# Interface variants of a nanobody designed against a putative gamma-glutamylcyclotransferase

The starting design was a 121-residue nanobody (VHH) directed at a putative gamma-glutamylcyclotransferase from Bacteroidota. All structures and binding outcomes described here were computed, and none was measured.

Target sequence: MHYLFSYGTLQDPEIQEQLFGRKMKAEPDVLLGYELSSQKAYGQYPQITKSQNADAKIEGVALELSEEELERADNYEGPEYTRISVRLKSGKPAWAYVAK

Starting nanobody: QVQLVESGGGLVQPGGSLRLSCAASGFIFNIYNMNWVRQPPGKGLEWVSGIEPIKGKTTYADSVEGRFTIIRDNDKKMVYLQMTSLKTEDTAVYYCARYGSALLSGDAGHEGQGTQVTVSS

Numbering ran sequentially along each chain, without an antibody scheme. In the binder's first complementarity-determining region (CDR1), Ile31 lay among the target's helical residues Ile15, Gln18, Leu19 and Tyr76, with a backbone hydrogen bond to Tyr76. Binder Ile28 and Tyr32 met target Gln18 and Tyr76, respectively. Ile54 of CDR2 rested against target Glu14 and Ile15, and framework Trp47 against target Tyr42. In CDR3, Ser101 made a backbone hydrogen bond to target Glu77, and Leu103 contacted target Pro46 and Gln47.

Each trial mutated the best design so far, termed the template, and was compared with it.

## CDR3 and the base of CDR2

In trial 1, S105L was predicted to strengthen binding. Binder Ser105 had only grazed target Gln39 and Gln44, and the leucine made similarly light contact with target Tyr42 and Gln47 as the nanobody shifted position. A nonpolar side chain may have suited the tyrosine ring, although such marginal contacts did not fully explain the gain. This variant became the template.

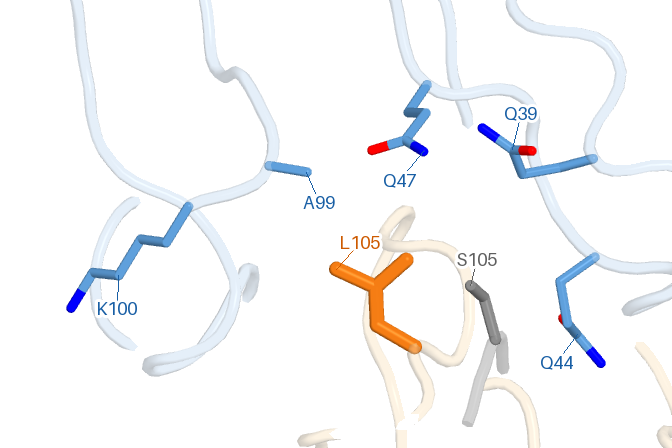
S105L is shown with the old side chain in gray, the new one in orange, and target residues including Gln39, Gln44 and Gln47 in blue. In every panel, a dashed line is a polar contact in that particular model; only those that persist from model to model count as bonds in the text.

Trial 2 combined G100P and G109L, and predicted binding was much weaker. Binder Gly100 had brushed target Thr9, Tyr76 and Glu77, whereas Gly109 had no consistent partner. The variant could not be placed reliably on the target. Proline restricts the backbone and may have distorted the loop beside binder Ser101, but this trial did not separate the mutations.

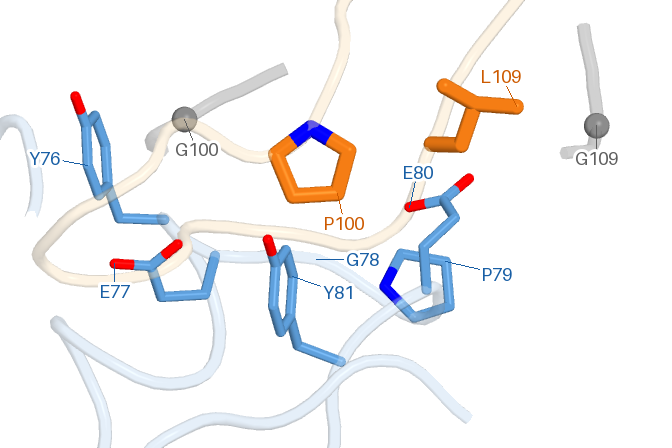
The G100P, G109L variant is laid onto the template's pose beside target residues Tyr76 through Tyr81.

G50Y with S101N, in trial 3, was far inferior by the score. Binder Ser101 had hydrogen-bonded to target Glu77 through both backbone and side chain, while Gly50 had scarcely reached target Gln44. No dependable binding mode remained. Asparagine may have been too long to reproduce the serine's bond, or tyrosine too large for a glycine site.

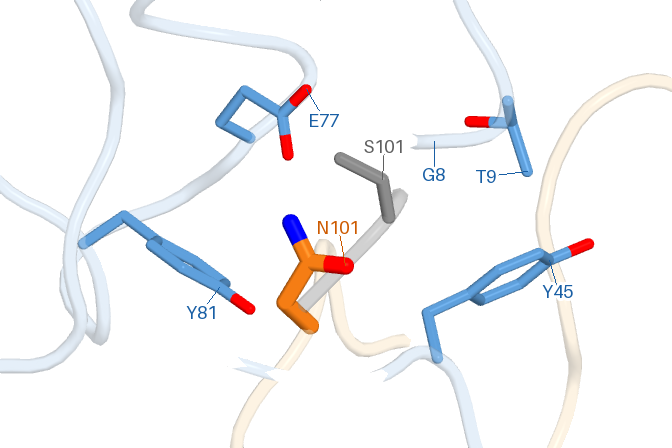
S101N is superimposed on the template's pose near target Gly8, Thr9 and Glu77.

In trial 4, L104P left predicted binding about the same. Binder Leu104 had lightly touched target Tyr42, whereas the proline lay against target Glu80 and Tyr81. The loop apparently accepted a rigid residue here, but the new contacts brought no net advantage, and leucine was retained.

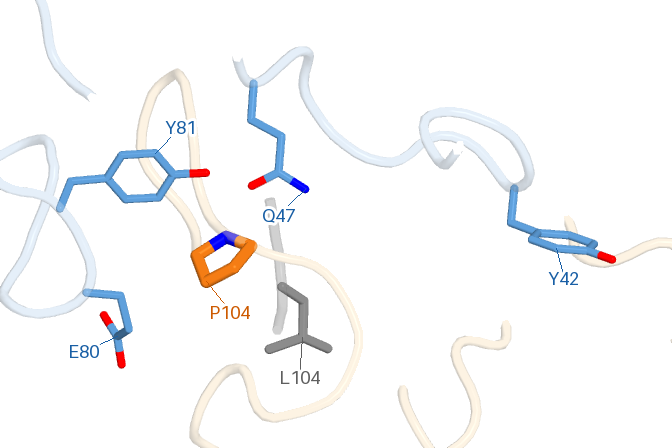
L104P is shown with target Tyr42, Gln47, Glu80 and Tyr81.

## The helical patch and adjoining loops

Trial 5 introduced Y32M and T59S, which together were predicted to destabilize the complex severely. Binder Tyr32 had packed against target Tyr76, and Thr59 had skimmed target Gly43 and Gln44. The variant's placement was uncertain. Replacing a flat aromatic ring with flexible methionine was a plausible cause, though an effect of T59S could not be excluded.

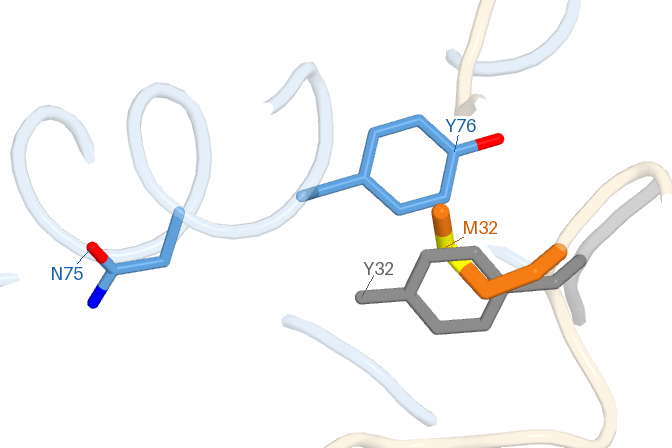
Y32M is shown beside target Asn75 and Tyr76.

With I54Y alone, in trial 6, predicted binding was much weaker. Binder Ile54 had fitted against target Glu14 and Ile15, and the tyrosine variant found no well-defined position. The space against this helix probably suited a compact aliphatic group better than a long aromatic one.

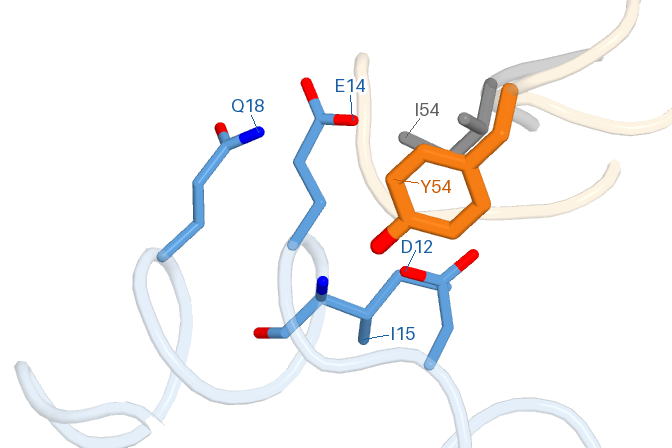
I54Y is overlaid on the template's pose near target Asp12, Glu14, Ile15 and Gln18.

Trial 7 paired Y32F with T59N and was comparable to the template by the score. Binder Phe32 kept the contact with target Tyr76, suggesting that the tyrosine hydroxyl was dispensable. Asn59 packed against target Gly43 and hydrogen-bonded to its backbone, where threonine had made only glancing contact. Binder Ala102 also gained a backbone hydrogen bond to target Tyr81. The added bonds yielded no overall benefit, and neither mutation was kept.

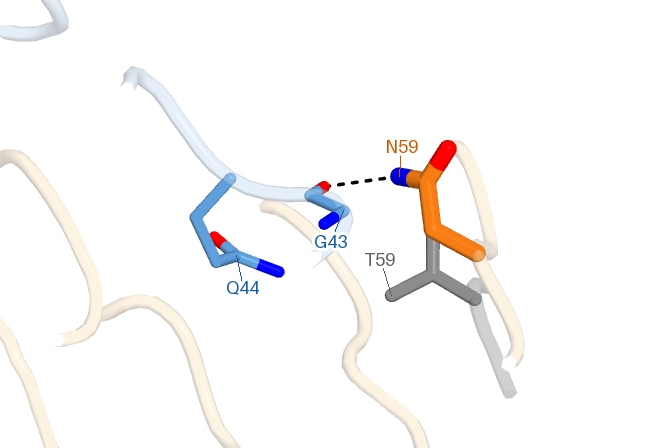
T59N is shown next to target Gly43 and Gln44.

In trial 8, Y32F with A102S made little difference to predicted binding. Binder Phe32 again met target Tyr76. Ser102 preserved the alanine's packing against target Tyr81 and added a backbone hydrogen bond to it, while binder Leu104 reached target Ala99. Alanine and serine, both small, appeared roughly interchangeable here, and the template was unchanged.

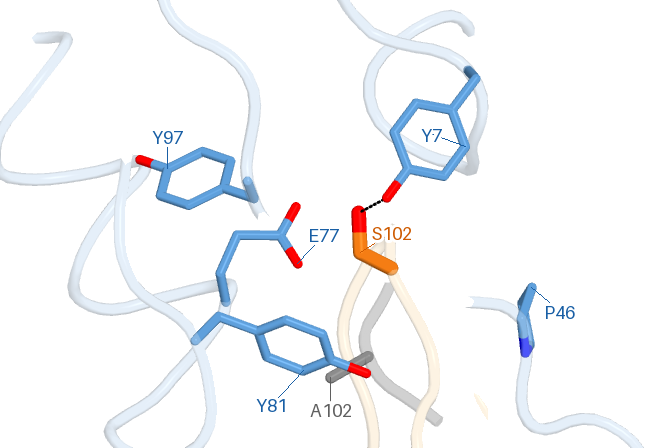
A102S is shown among target Tyr7, Pro46, Glu77, Tyr81 and Tyr97.

N33F, in trial 9, was predicted to weaken binding greatly. Binder Asn33 had both packed against and hydrogen-bonded to target Tyr45. Phenylalanine is bulkier and lacks the hydrogen-bonding amide, and either difference might have explained why no reliable complex was obtained.

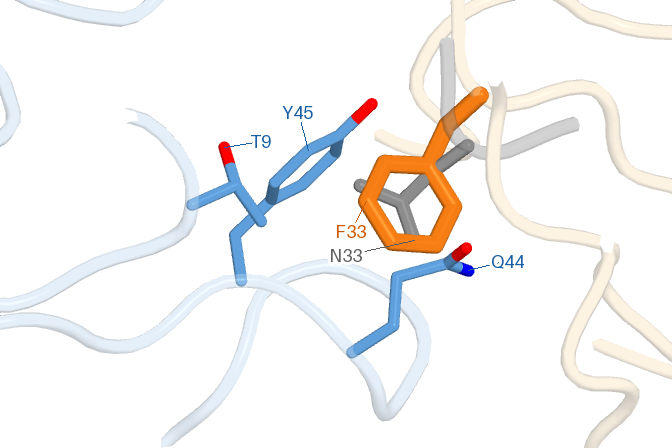
N33F is shown with target Thr9, Gln44 and Tyr45.

The trial 10 variant, carrying I31T and S101D, was far inferior by the score. Its orientation on the target was unresolved. Threonine offered less nonpolar surface to the target Ile15, Leu19 and Tyr76 that had surrounded binder Ile31. Aspartate placed a negative charge where binder Ser101 had bonded to the acidic target Glu77. Poorer packing, charge repulsion or both could have been responsible.

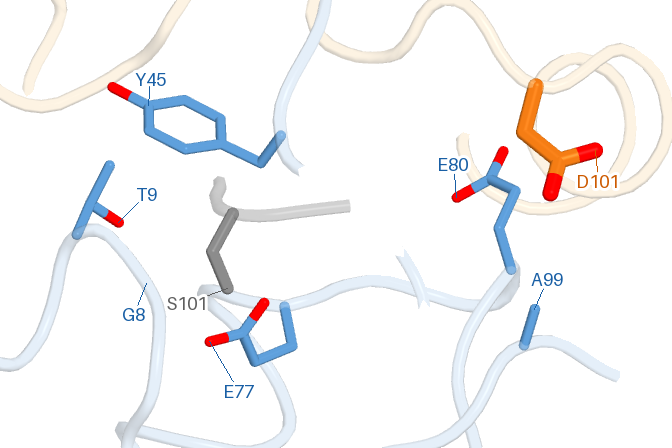
S101D is laid onto the template's pose near target Gly8, Thr9, Glu77 and Glu80.

In trial 11, Y32F and N33P were predicted to destabilize the complex. Binder Tyr32 and Asn33 had engaged target Tyr76 and Tyr45, respectively, but the variant's position was too uncertain to assign contacts. Because Y32F had been tolerated in two other pairs, proline was the likelier cause, perhaps through loss of the asparagine's hydrogen bond.

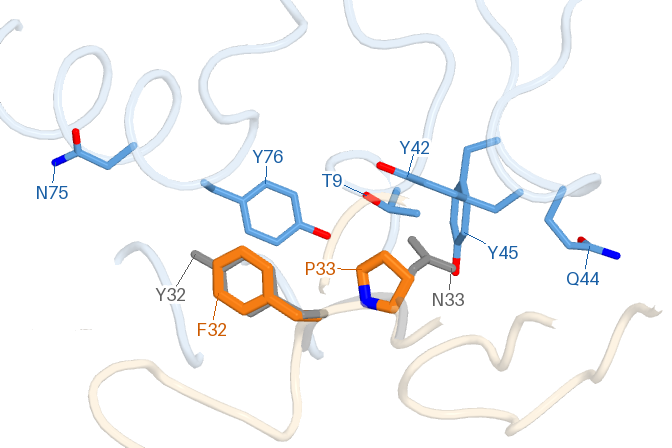
N33P and Y32F are shown with target residues including Tyr45, Asn75 and Tyr76.

## CDR3 along the Glu80 edge, and CDR1 on the helices

Trial 12 combined L103P and L104F, with no appreciable change in predicted binding. Binder Leu103 had packed against target Tyr45 and made a backbone hydrogen bond to target Tyr81, whereas the proline only brushed target Pro46. Binder Phe104 lost the leucine's faint contact with target Tyr42 and found no stable replacement. The contacts did not explain why these losses cost so little. The pair was not adopted.

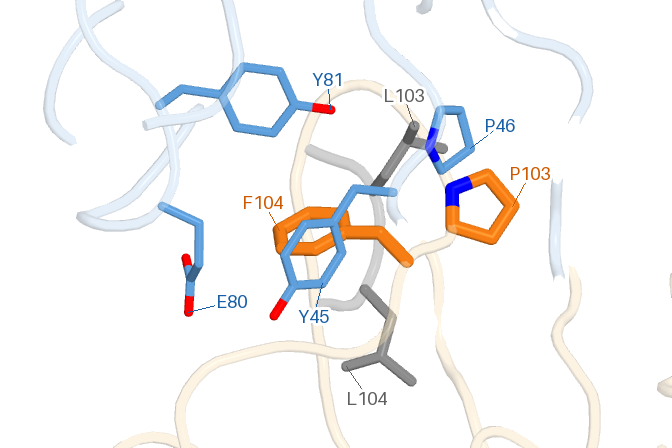
L103P and L104F are shown near target Tyr45, Pro46, Glu80 and Tyr81, with the template laid onto the new pose.

For I31A with G100L, in trial 13, predicted binding was much weaker. No credible docking arrangement emerged. Alanine removed most of the side chain that had reached target Ile15, Gln18, Leu19 and Tyr76, while leucine added bulk where binder Gly100 had passed close to target Thr9, Tyr76 and Glu77. Either a cavity or crowding may have resulted.

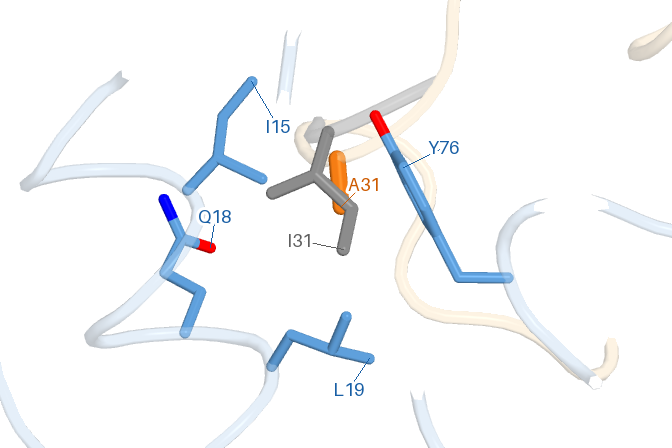
I31A is superimposed on the template's pose among target Ile15, Gln18, Leu19 and Tyr76.

In trial 14, the E52Y, Y99R variant was about level with the template by the score. Binder Arg99 formed a salt bridge with target Glu80, whereas Tyr99 had lacked a steady partner. However, the nanobody shifted, its Asn33 stopped packing against target Tyr45, and Tyr52 did not keep the glutamate's light contact with that residue. Gains and losses may have cancelled, and the template stood.

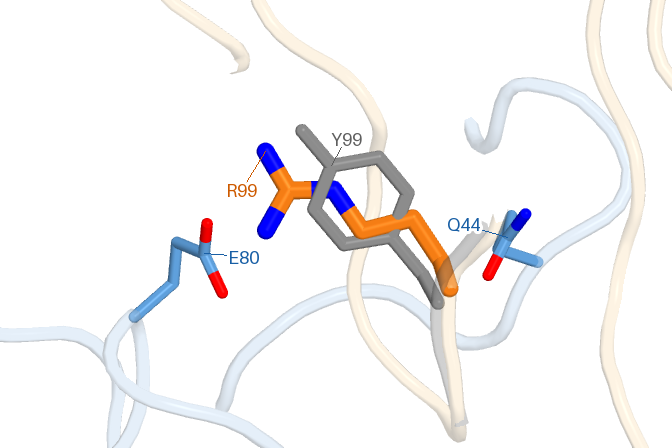
Y99R is shown with target Gln44 and Glu80.

Trial 15 brought together L103P and G109L, which were predicted to stabilize the complex. Binder Pro103 exchanged the leucine's contacts with target Tyr45 and Tyr81 for packing against Tyr42 and a backbone hydrogen bond to Gln47. Binder Leu109 reached target Glu80, which glycine had not engaged. Binder Ala102 gained a backbone hydrogen bond to target Tyr81 but stopped packing against it.

Neither mutation was tested alone, so the benefit belonged to the pair, and both entered the template. The tolerance of Leu109 here also pointed to G100P as the likelier liability in trial 2.

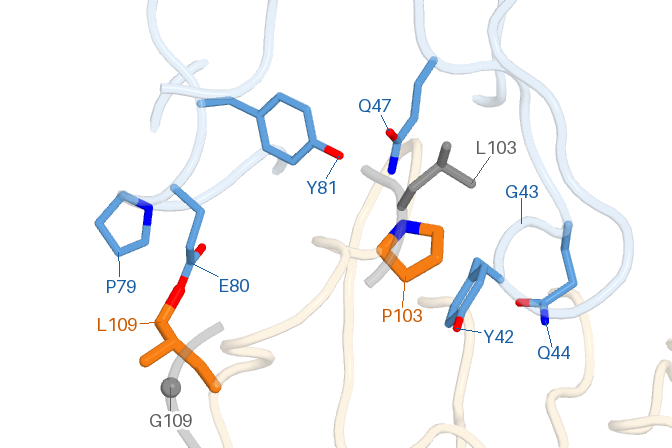
L103P and G109L are shown with target residues including Tyr42, Gln47, Glu80 and Tyr81.

I31K, in trial 16, was predicted to weaken binding sharply. Binder Ile31 had still occupied the patch formed by target Ile15, Gln18, Leu19 and Tyr76, and the lysine variant could not be positioned with confidence. Burying a charge against this mostly nonpolar surface was probably costly. Unlike the earlier pairs, this single mutation isolated the sensitivity of position 31.

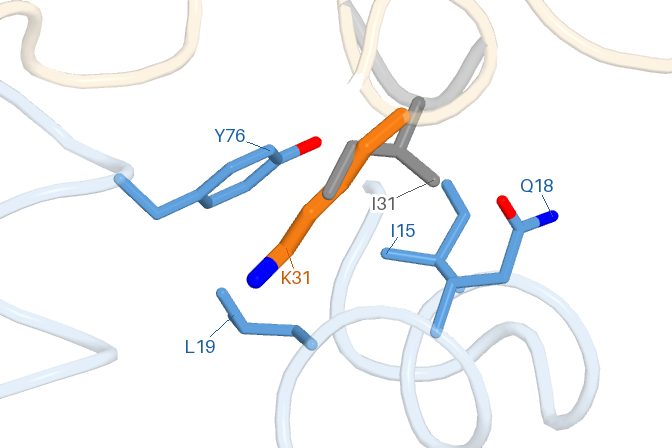
I31K is overlaid on the template's pose against target Ile15, Gln18, Leu19 and Tyr76.

In trial 17, L104D was far inferior by the score. In this template, binder Leu104 lay against target Glu80 and Tyr81, whereas aspartate only grazed target Tyr42 and Glu80. Binder Leu109 also lost its contact with Glu80, although Ala102 regained packing against Tyr81. Repulsion between carboxylates and the loss of nonpolar surface were likely causes, consistent with the earlier tolerance of uncharged proline.

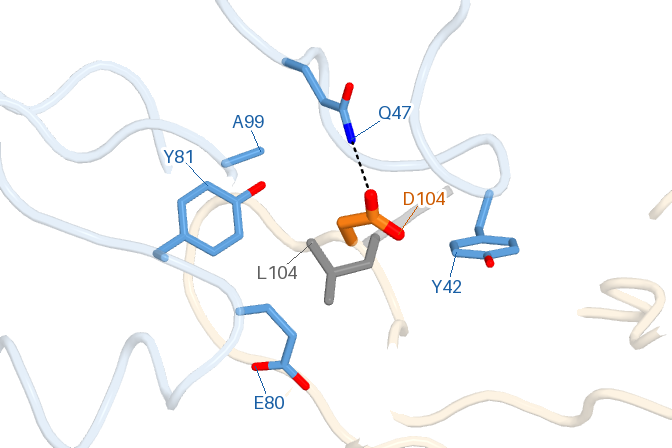
L104D is shown with target residues including Tyr42, Glu80 and Tyr81.

Trial 18 introduced N30H and L109R, and predicted binding was weaker. Binder His30 packed against target Gln18, which asparagine had hardly reached. Arg109 kept the leucine's contact with target Glu80 and added a salt bridge, and binder Pro53 met target Thr9. Binder Ile31, however, lost contact with target Leu19. That loss may have outweighed the additions, since exposed salt bridges often contribute little. Neither mutation was carried forward.

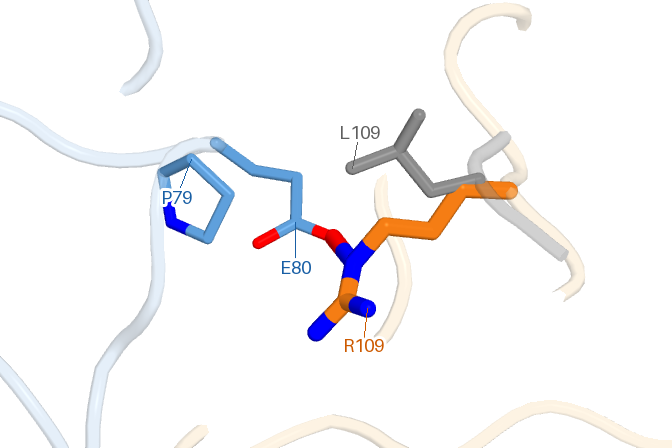
L109R is shown beside target Pro79 and Glu80.

In trial 19, A102F with D107G was superior by the score. Binder Ala102 had packed only against target Pro46, with a backbone hydrogen bond to Tyr81. Phenylalanine lacked that bond but lay among target Tyr7, Gly8, Pro46, Glu77 and Tyr81. Binder Ser101 also gained contact with target Gly8 and a hydrogen bond to the backbone of target Thr9. Neither aspartate nor glycine at binder position 107 engaged the target consistently.

The ring plausibly filled a hollow that alanine and serine had left open, although D107G might have helped by removing a charge or freeing the loop. Both mutations were kept.

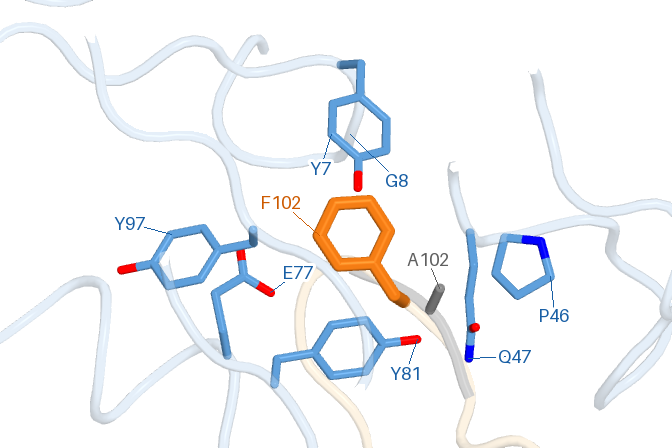
A102F is shown among target residues including Tyr7, Gly8, Pro46, Glu77 and Tyr81.

## The interface as a whole

The best design was the trial 19 variant, carrying A102F, L103P, S105L, D107G and G109L. Its predicted binding was much stronger than that of the starting design, and its interface was modelled with moderate confidence.

Final nanobody: QVQLVESGGGLVQPGGSLRLSCAASGFIFNIYNMNWVRQPPGKGLEWVSGIEPIKGKTTYADSVEGRFTIIRDNDKKMVYLQMTSLKTEDTAVYYCARYGSFPLLGGALHEGQGTQVTVSS

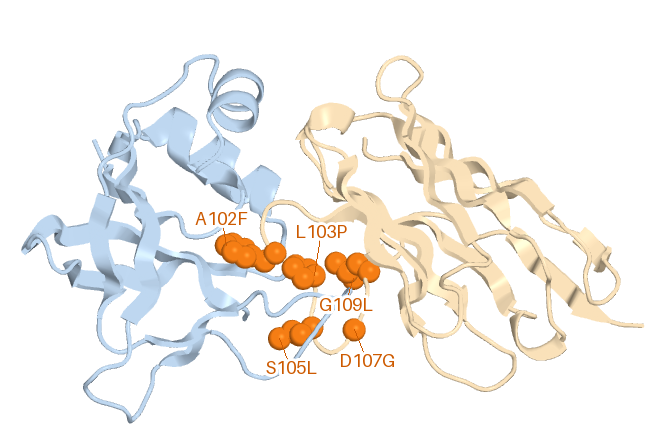
The whole final complex is shown with the target in pale blue, the binder in pale orange, and side chains that differ from the start as orange spheres.

On the target's helices, the predictions favored compact hydrophobic side chains: binder Ile31 against Ile15, Gln18, Leu19 and Tyr76, and binder Ile54 against Glu14 and Ile15. Either tyrosine or phenylalanine at binder position 32 suited target Tyr76. In the final model, target Tyr42 was surrounded by binder Asn35, Val37, Trp47, Tyr99 and Pro103.

In CDR3, the favored arrangement had a small hydrogen-bonding residue, Ser101, facing target Thr9 and Glu77, followed by a nonpolar stretch. Binder Phe102 lay among target Tyr7, Pro46 and Tyr81, binder Pro103 and Leu105 covered target Ala41 and Pro46, and binder Leu104 and Leu109 met target Glu80.

The predictions disfavored lysine at binder position 31, aspartate at 104, and aromatic replacements for Asn33 or Ile54. Paired mutations argued less directly against shrinking Ile31, removing the ring at 32, or replacing Gly50, Gly100 or Ser101. Variants that added a salt bridge to target Glu80 brought no net gain, and the predictions favored close nonpolar packing around the hydrogen bonds of binder Ser101.